Designing a nanobody against an ArsR-family transcriptional regulator

The target, an ArsR-family regulator from Hyphomicrobiales: MIYPASDTALARVLKALGHPARLAIVRALLEQEGCCCGDIVRRLPLAQSTVSEHLRVLKEAGLVIGNIEGPRACYAIDRAAYATAISALSGLMPPAGAAGACQERTLLAAEDGQ

The starting nanobody: QVQLQESGGGLVQAGGSLRLSCAVSGITVSTANTYWYRQAPGKQRELVAIIIIAGLPLYADSAKGRFTISRDNTKNTVYLQMDNLKPEDTAVYYCNARRDMDEYWGQGTQVTVSS

The predicted pose of the binder on its target:
């Protein structure tokens, strides 16, 4: 089955966000200003080795920019990239009244044997 | 060496369409977030659209419903389809890519929309 490109892209981002540690990282990065947020590891209750892997997952989706490895690590959340995820997820919800609510079938329709 | 080259600009009547191309060399376009910015004379450069590594787009309010960003990984190129163009869309359009600590810019392509 071939999925629409937009669903595949959204699924990649949602998968990247689908871990409590990665949500904690995202929350911490969104609270910071500027780049070079290398102290993120010290503020999270996570082992150093797992933070690096979580950052790689976020970077491979495009949510984190910068260098995530080594003594010169300098990274931050791409706020515009994060906004793409918010927009895409919100776009799954149709406007009020645009799609019908789930309705009980009428007795007449059921009796027609369709 | 990383290079971004915009093309597809020009003069068009209001209501018309243009497709901008950003040809990328030196990096794989699917490994970077790519942005379209524009700058009108006397104004600050503003974000028009982004497509992130995962493939999700976002548009500025002025572009929503009229512009579409897309990426062709086989041609290593990002596009901006601009429909229903308005005189206020007149600007130099710039392609920008970000990967790691590096930020890359094209030289820009002029879009002029006459009324």
């Amino acid at each position: 089955m071939i999925y629409p490109a937009s669903d595949t892209a959204l699924a990649r981002v949602l998968k990247a966000l689908g871990h409590p540690a990665r949500l904690a990282i995202v929350r911490a990065l969104l609270e910071q200003e500027g780049c070079c947020c290398g102290d993120i590891v010290r503020r999270l209750p996570l082992a150093q080795s797992t933070v690096s892997e979580h950052l790689r997952v976020l970077k491979e989706a495009g949510l984190v920019i910068g260098n995530i490895e080594g003594p010169r690590a300098c990274y931050a959340i791409d706020r515009a990239a994060y906004a793409t995820a918010i927009s895409a997820l919100s776009g799954l919800m149709p406007p009020a009244g645009a799609a019908g609510a789930c309705q009980e079938r009428t007795l007449l329709a059921a009796e027609d044997g369709q | 060496q990383v290079q971004l080259q915009e093309s597809g600009g020009g003069l068009v009547q209001a209501g018309g369409s243009l497709r901008l191309s950003c040809a990328v060399s030196g990096i794989t376009v699917s490994t970077a977030n790519t942005y379209w910015y524009r700058q009108a004379p006397g104004k600050q450069r503003e974000l028009v659209a982004i497509i992130i590594i995962a493939g999700l787009p976002l548009y500025a309010d002025s572009a929503k419903g009229r512009f579409t960003i897309s990426r062709d990984n086989t041609k290593n190129t990002v596009y901006l389809q601009m429909d229903n163009l308005k005189p206020e869309d007149t600007a130099v359009y710039y392609c920008n890519a970000r990967r790691d600590m590096d930020e890359y810019w094209g030289q820009g392509t002029q879009v002029t929309v006459s009324s």

Residues are numbered sequentially along each chain, without an antibody numbering scheme. All structures and binding effects described here were computed, and none was measured.

The site combined small, mostly nonpolar helical residues of the target (A9, L10, V13, A61, A80, A81, T84, A85, A88) with the charged R12, K59 and D78. The binder's CDR2 lay against the helices, CDR1 hydrogen-bonded to the target's G62 and D78, and CDR3 reached the target's K59 and C74. Each variant was made from, and compared with, the best design so far, called the parent.

Variant 1. The binder's Y35, which hydrogen-bonded to the target's D78, and D100, which formed a salt bridge with the target's K59, were changed together as Y35E and D100G. This binder was predicted to bind far less avidly than the parent. No reliable binding arrangement emerged. Removing a salt bridge or placing an acid near D78 could each have hurt, but this variant could not separate the two.

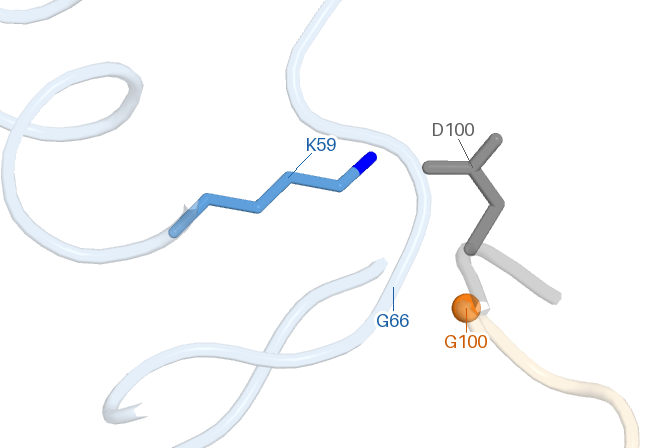
D100G beside the target's K59 and G66, with the old side chain in gray, the new in orange and target residues in blue. Throughout, dashed lines are the polar contacts of just the one model drawn; the discussion ignores those that don't recur across predictions.

Variant 2. P57T replaced a CDR2 proline that grazed the target's T84, and R98K replaced a CDR3 arginine with no lasting target contact. For predicted binding, the pair was beneficial, and both changes were carried forward. T57 still only brushed T84, while K98 lightly met the target's I65 and D78. A positive charge near D78 may have helped, but such faint contacts explained little, and neither change could be credited alone.

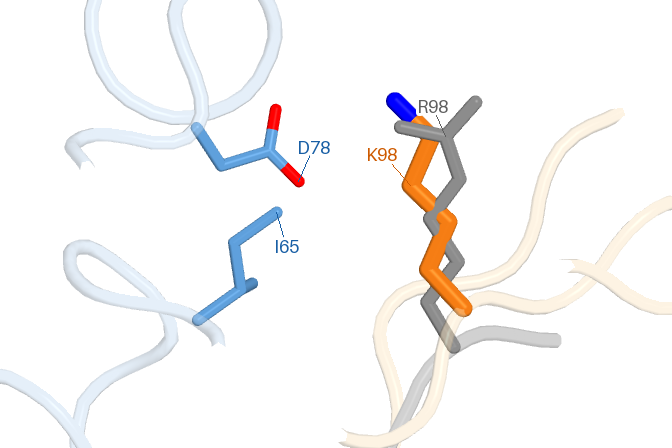
R98K with the target's I65 and D78.

Variant 3. L56W changed the CDR2 leucine nestled among the target's A9, L10, V13, A85 and A88. The complex was expected to form far less readily, and the binder could not be placed with confidence. Small helical side chains like these can line a shallow hollow that suits leucine, and tryptophan's rigid double ring was probably a poor match for its shape.

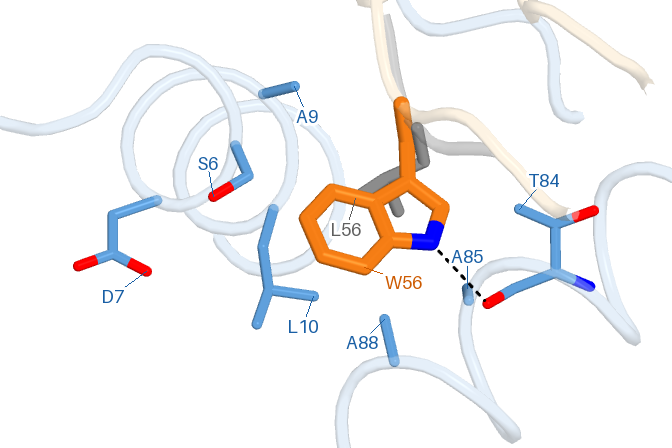
L56W among the target's A9, L10, T84, A85 and A88.

Variant 4. L58I altered a CDR2 leucine resting against the target's A83 and T84. The change strongly disfavored binding in the prediction. I58 kept T84 but traded A83 for the target's S87, a shift too modest to explain so large a loss. Isoleucine branches right next to the backbone, which may have been awkward here despite its having the same size as leucine.

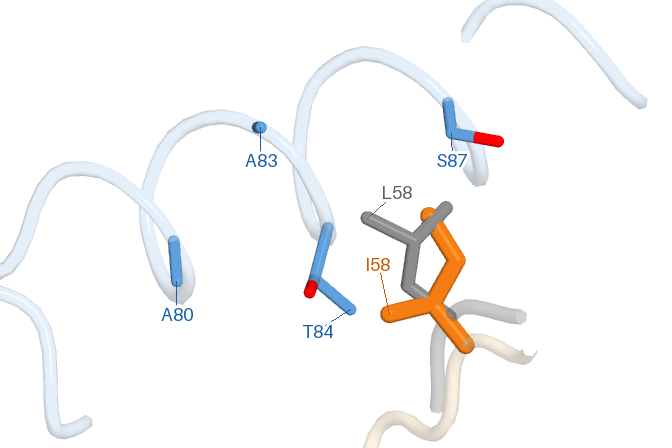
L58I alongside the target's A80, A83, T84 and S87.

Variant 5. Y35W removed the binder's hydroxyl that bonded to the target's D78, while I53V shortened a CDR2 side chain lying against the target's A61 and G62. The result was a predicted loss of affinity. W35 leaned on D78 and A80 without the hydrogen bond, and V53 kept both neighbors. The binder's I52 also gained the target's T84, and its M101 the target's Y75, so added contacts did not guarantee improvement. Either the larger ring or the shorter V53 might have spoiled the fit.

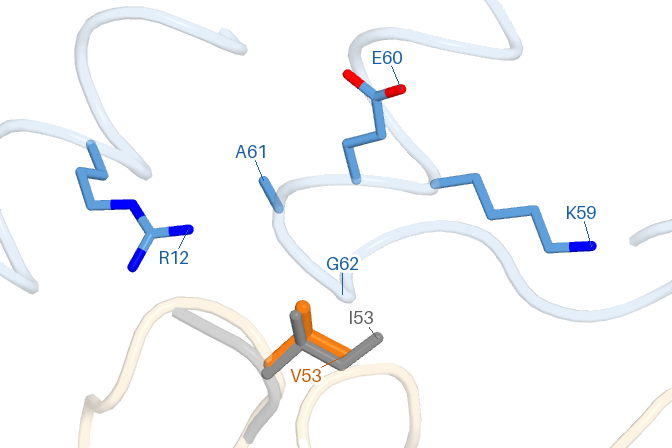
I53V near the target's R12, E60, A61 and G62.

Variant 6. Y35E was made alone, again replacing the binder's hydrogen-bond partner for the target's D78. This binder was expected to bind about as avidly as the parent, which was retained. E35 put a negative charge near D78, and the binder's M101 lost touch with the target's C74, yet neither carried an evident cost. The tyrosine's hydrogen bond therefore seemed dispensable. That cast suspicion on D100G in variant 1, although the parent differed and the two changes could have acted jointly.

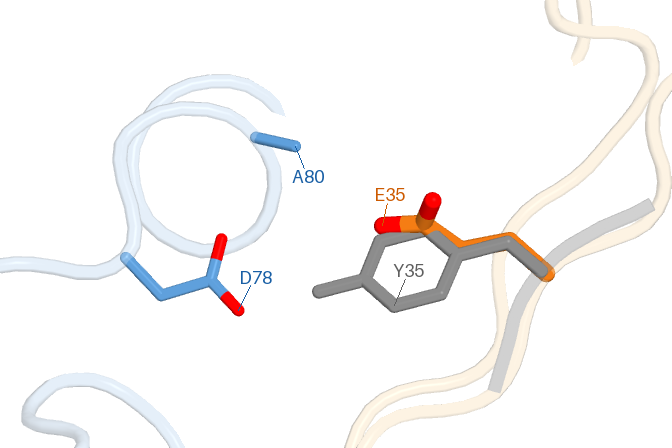
Y35E next to the target's D78 and A80.

Variant 7. L56F put a ring in place of the binder's leucine amid the target's A9, L10, V13, A85 and A88, and L58T replaced the leucine against the target's A83 and T84. For modelled binding, the pair was very harmful, leaving no trustworthy complex. Each change echoed an earlier loss, an aromatic at 56 and a branch next to the backbone at 58, so either might have sufficed.

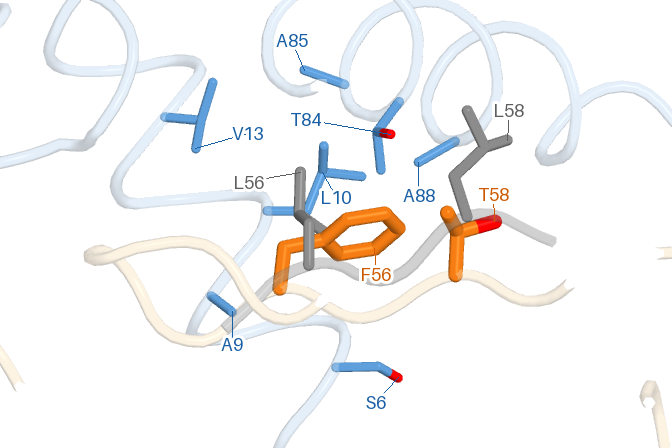
L56F and L58T with the target's A9, L10, V13, T84, A85 and A88.

Variant 8. I53V trimmed the binder's side chain beside the target's A61 and G62, and L56R replaced the leucine in the target's nonpolar hollow. The complex was predicted to form far less readily, and its geometry was left unresolved. Arginine would have brought charge onto a greasy surface near the target's own positive R12. L56R was thus the likelier cause, though I53V was never tested alone.

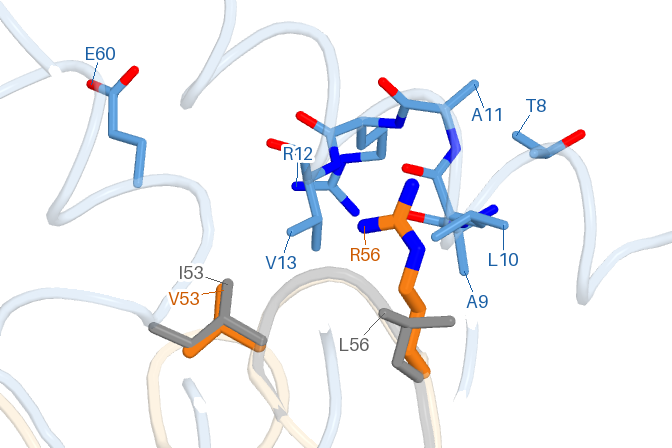
L56R and I53V, with the variant laid onto the parent's pose, near the target's A9, L10, R12, V13 and E60.

Variant 9. I52W enlarged the CDR2 isoleucine that sat against the target's A81. The change strongly disfavored computed binding, and no dependable placement was found. Contact with an alanine implies a close approach to the helix backbone, which probably left too little room for tryptophan.

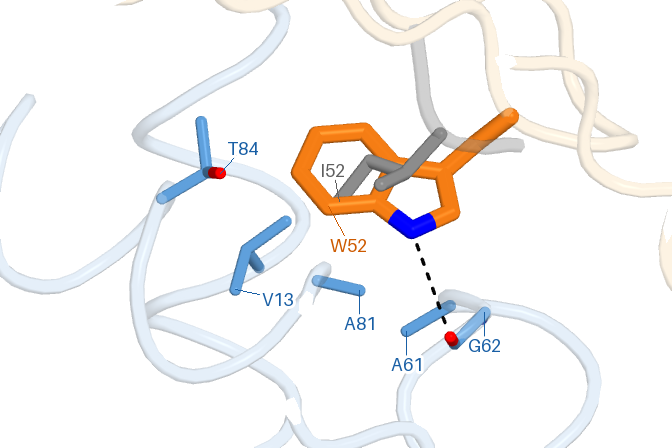
I52W amid the target's V13, A61, G62, A81 and T84.

Variant 10. I52Y replaced the binder's contact with the target's A81, and L56I rearranged the branching of the leucine near the target's L10 and V13. A large affinity loss was predicted, with no convincing bound arrangement. A ring at 52 may again have crowded the helix, so this variant could not show whether isoleucine was acceptable at 56.

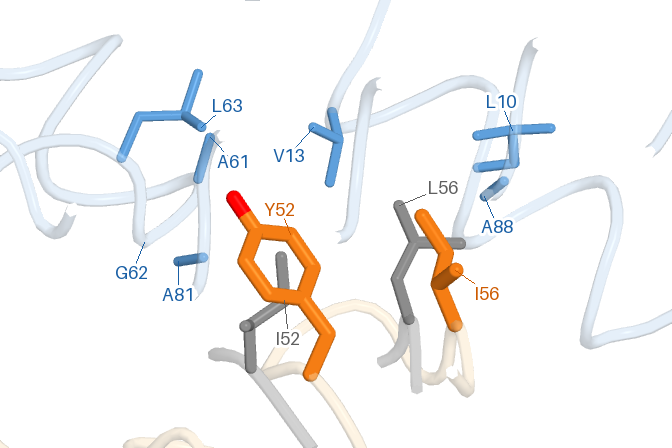
L56I and I52Y with the target's L10, V13, A61, G62, A81 and A88.

Variant 11. I50V took one carbon from a CDR2 residue touching the target's A80. This binder was predicted to bind about as avidly as the parent, and the change was not kept. V50 lost A80 and only skimmed the target's T84, suggesting that the A80 contact contributed little.

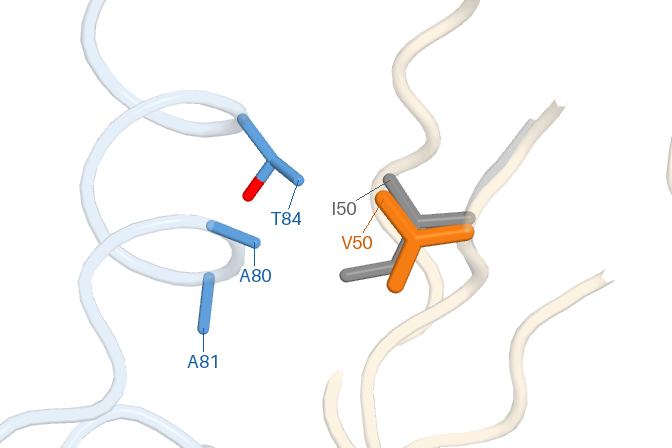
I50V by the target's A80, A81 and T84.

Variant 12. N33D changed the CDR1 asparagine that hydrogen-bonded to the target's G62 backbone and to D78, while I53L reshaped the binder's residue against the target's A61 and G62. For predicted binding, the combination was severely harmful, and the binder found no clear seat. Asparagine's amide can donate hydrogen bonds, whereas charged aspartate cannot and would repel D78. This was a plausible cause, but I53L could also have contributed.

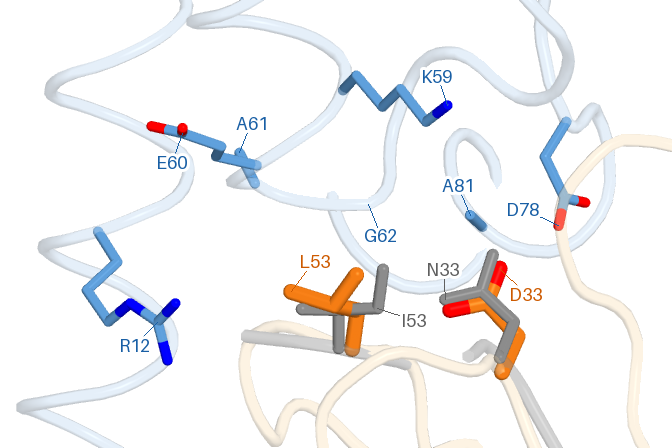
I53L and N33D around the target's E60, A61, G62, D78 and A81.

Variant 13. M101A cut back a CDR3 methionine that reached the target's C35, G66 and C74. The complex was expected to form more readily, and this variant became the parent. A101 touched only G66. Methionine's other contacts may not have repaid the cost of ordering a long, flexible side chain, or alanine may have let the loop settle more comfortably against the target.

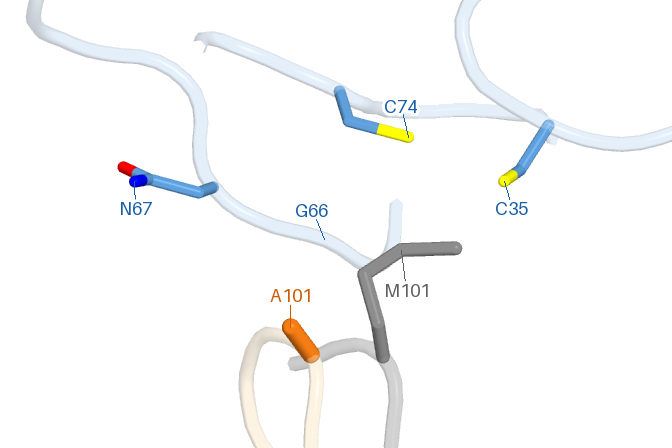
M101A facing the target's C35, G66, N67 and C74.

Variant 14. A101F put a ring on that same binder alanine beside the target's G66. The change disfavored binding in the model. F101 spread over the target's C35, I65, G66, C74 and Y75, and the backbone of the binder's A54 gained a hydrogen bond to the target's R12. However, the binder's D100 lost its backbone-to-backbone hydrogen bond with G66 and merely rested against it. Bulk at 101 probably disturbed the loop's seating, consistent with alanine also outperforming methionine.

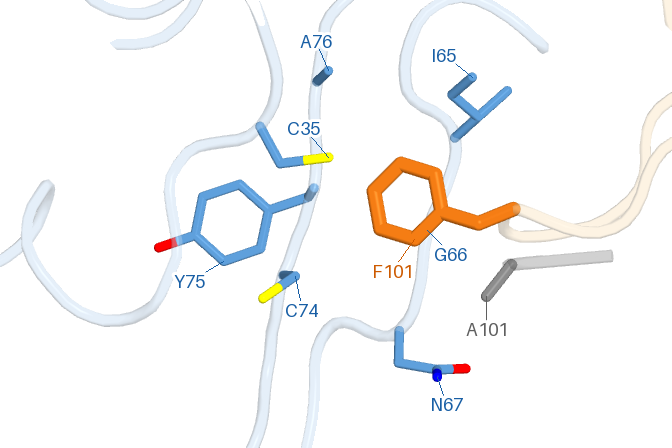
A101F with the target's C35, I65, G66, C74 and Y75.

Variant 15. L56Y replaced the binder's leucine among the target's A9, L10, V13, T84, A85 and A88, and T57S trimmed the threonine just reaching T84. Predicted affinity fell steeply. The binder shifted, with Y56 lying against the target's A9 and R12 and hydrogen-bonding to R12, and S57 brushing A9. The binder's Y35 and L47 picked up contacts, but its N33, I52 and I53 lost theirs with the target's G62 backbone, A81 and A61, respectively. The ring apparently could not take leucine's place, and its new hydrogen bond did not compensate.

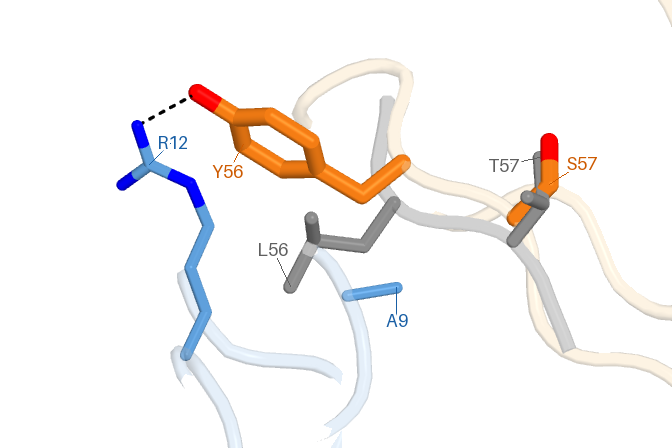
L56Y and T57S, with the parent laid onto the new pose, beside the target's A9 and R12.

Variant 16. N33K replaced the binder's amide bridging the target's G62 and D78, and L58Y enlarged the leucine on the target's A83 and T84. This binder was expected to bind far less avidly than the parent, and no credible complex was obtained. Lysine complements D78 in charge but may have been too long to reproduce asparagine's bridge. Tyrosine might equally have crowded the helix.

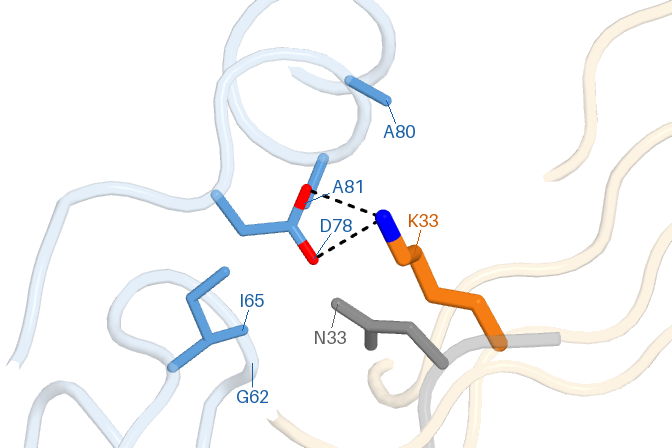
N33K near the target's G62, I65, D78, A80 and A81.

Variant 17. L58G removed the binder's side chain against the target's A83 and T84, and R99H changed a CDR3 residue with no persistent target contact. For predicted binding, the pair was beneficial, and both were kept. G58 scarcely reached T84, and H99 stayed clear of the target. Elsewhere, the binder's N33 settled against the target's G62, and the backbone of its A54 hydrogen-bonded to the target's R12. Glycine may have eased CDR2 into place, fitting the losses seen whenever isoleucine, threonine or tyrosine occupied 58, but R99H could have acted indirectly.

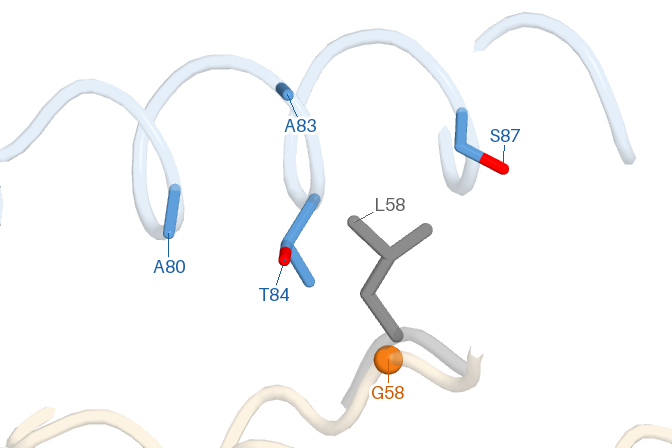
L58G opposite the target's A80, A83, T84 and S87.

The best design overall was variant 17, carrying P57T, L58G, R98K, R99H and M101A. It was predicted to bind far better than the start, with a confidently modelled interface.

Its sequence: QVQLQESGGGLVQAGGSLRLSCAVSGITVSTANTYWYRQAPGKQRELVAIIIIAGLTGYADSAKGRFTISRDNTKNTVYLQMDNLKPEDTAVYYCNAKHDADEYWGQGTQVTVSS

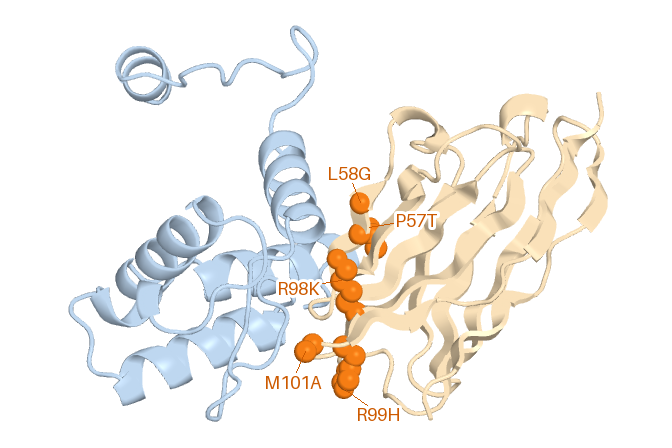
The whole final complex, with the target in pale blue, the binder in pale orange and side chains that differ from the start as orange spheres.

For this target, the predictions favored a compact aliphatic CDR2. The binder's L56 filled the hollow formed by the target's A9, L10, V13, T84, A85 and A88, and every variant replacing it fared far worse, although only tryptophan was tested alone. The binder's I52 suited the target's A81, and I53 and A54 lay along the target's E60 to G62, with A54 making backbone hydrogen bonds. Position 50 accepted isoleucine or valine.

Around this core, the predictions favored keeping the binder's N33 as a neutral bridge to the target's G62 and D78, and its D100 for the salt bridge to the target's K59 and the backbone bond to G66, though neither was changed in isolation. The binder's position 35 tolerated tyrosine or glutamate. Small residues did best at 101 and, less certainly, at 58. The changes to avoid were aromatics at 52, 56 and 101, isoleucine at 58, and probably charge at 33 or 56. Preserving the fit of the loops appeared to matter more than adding contacts.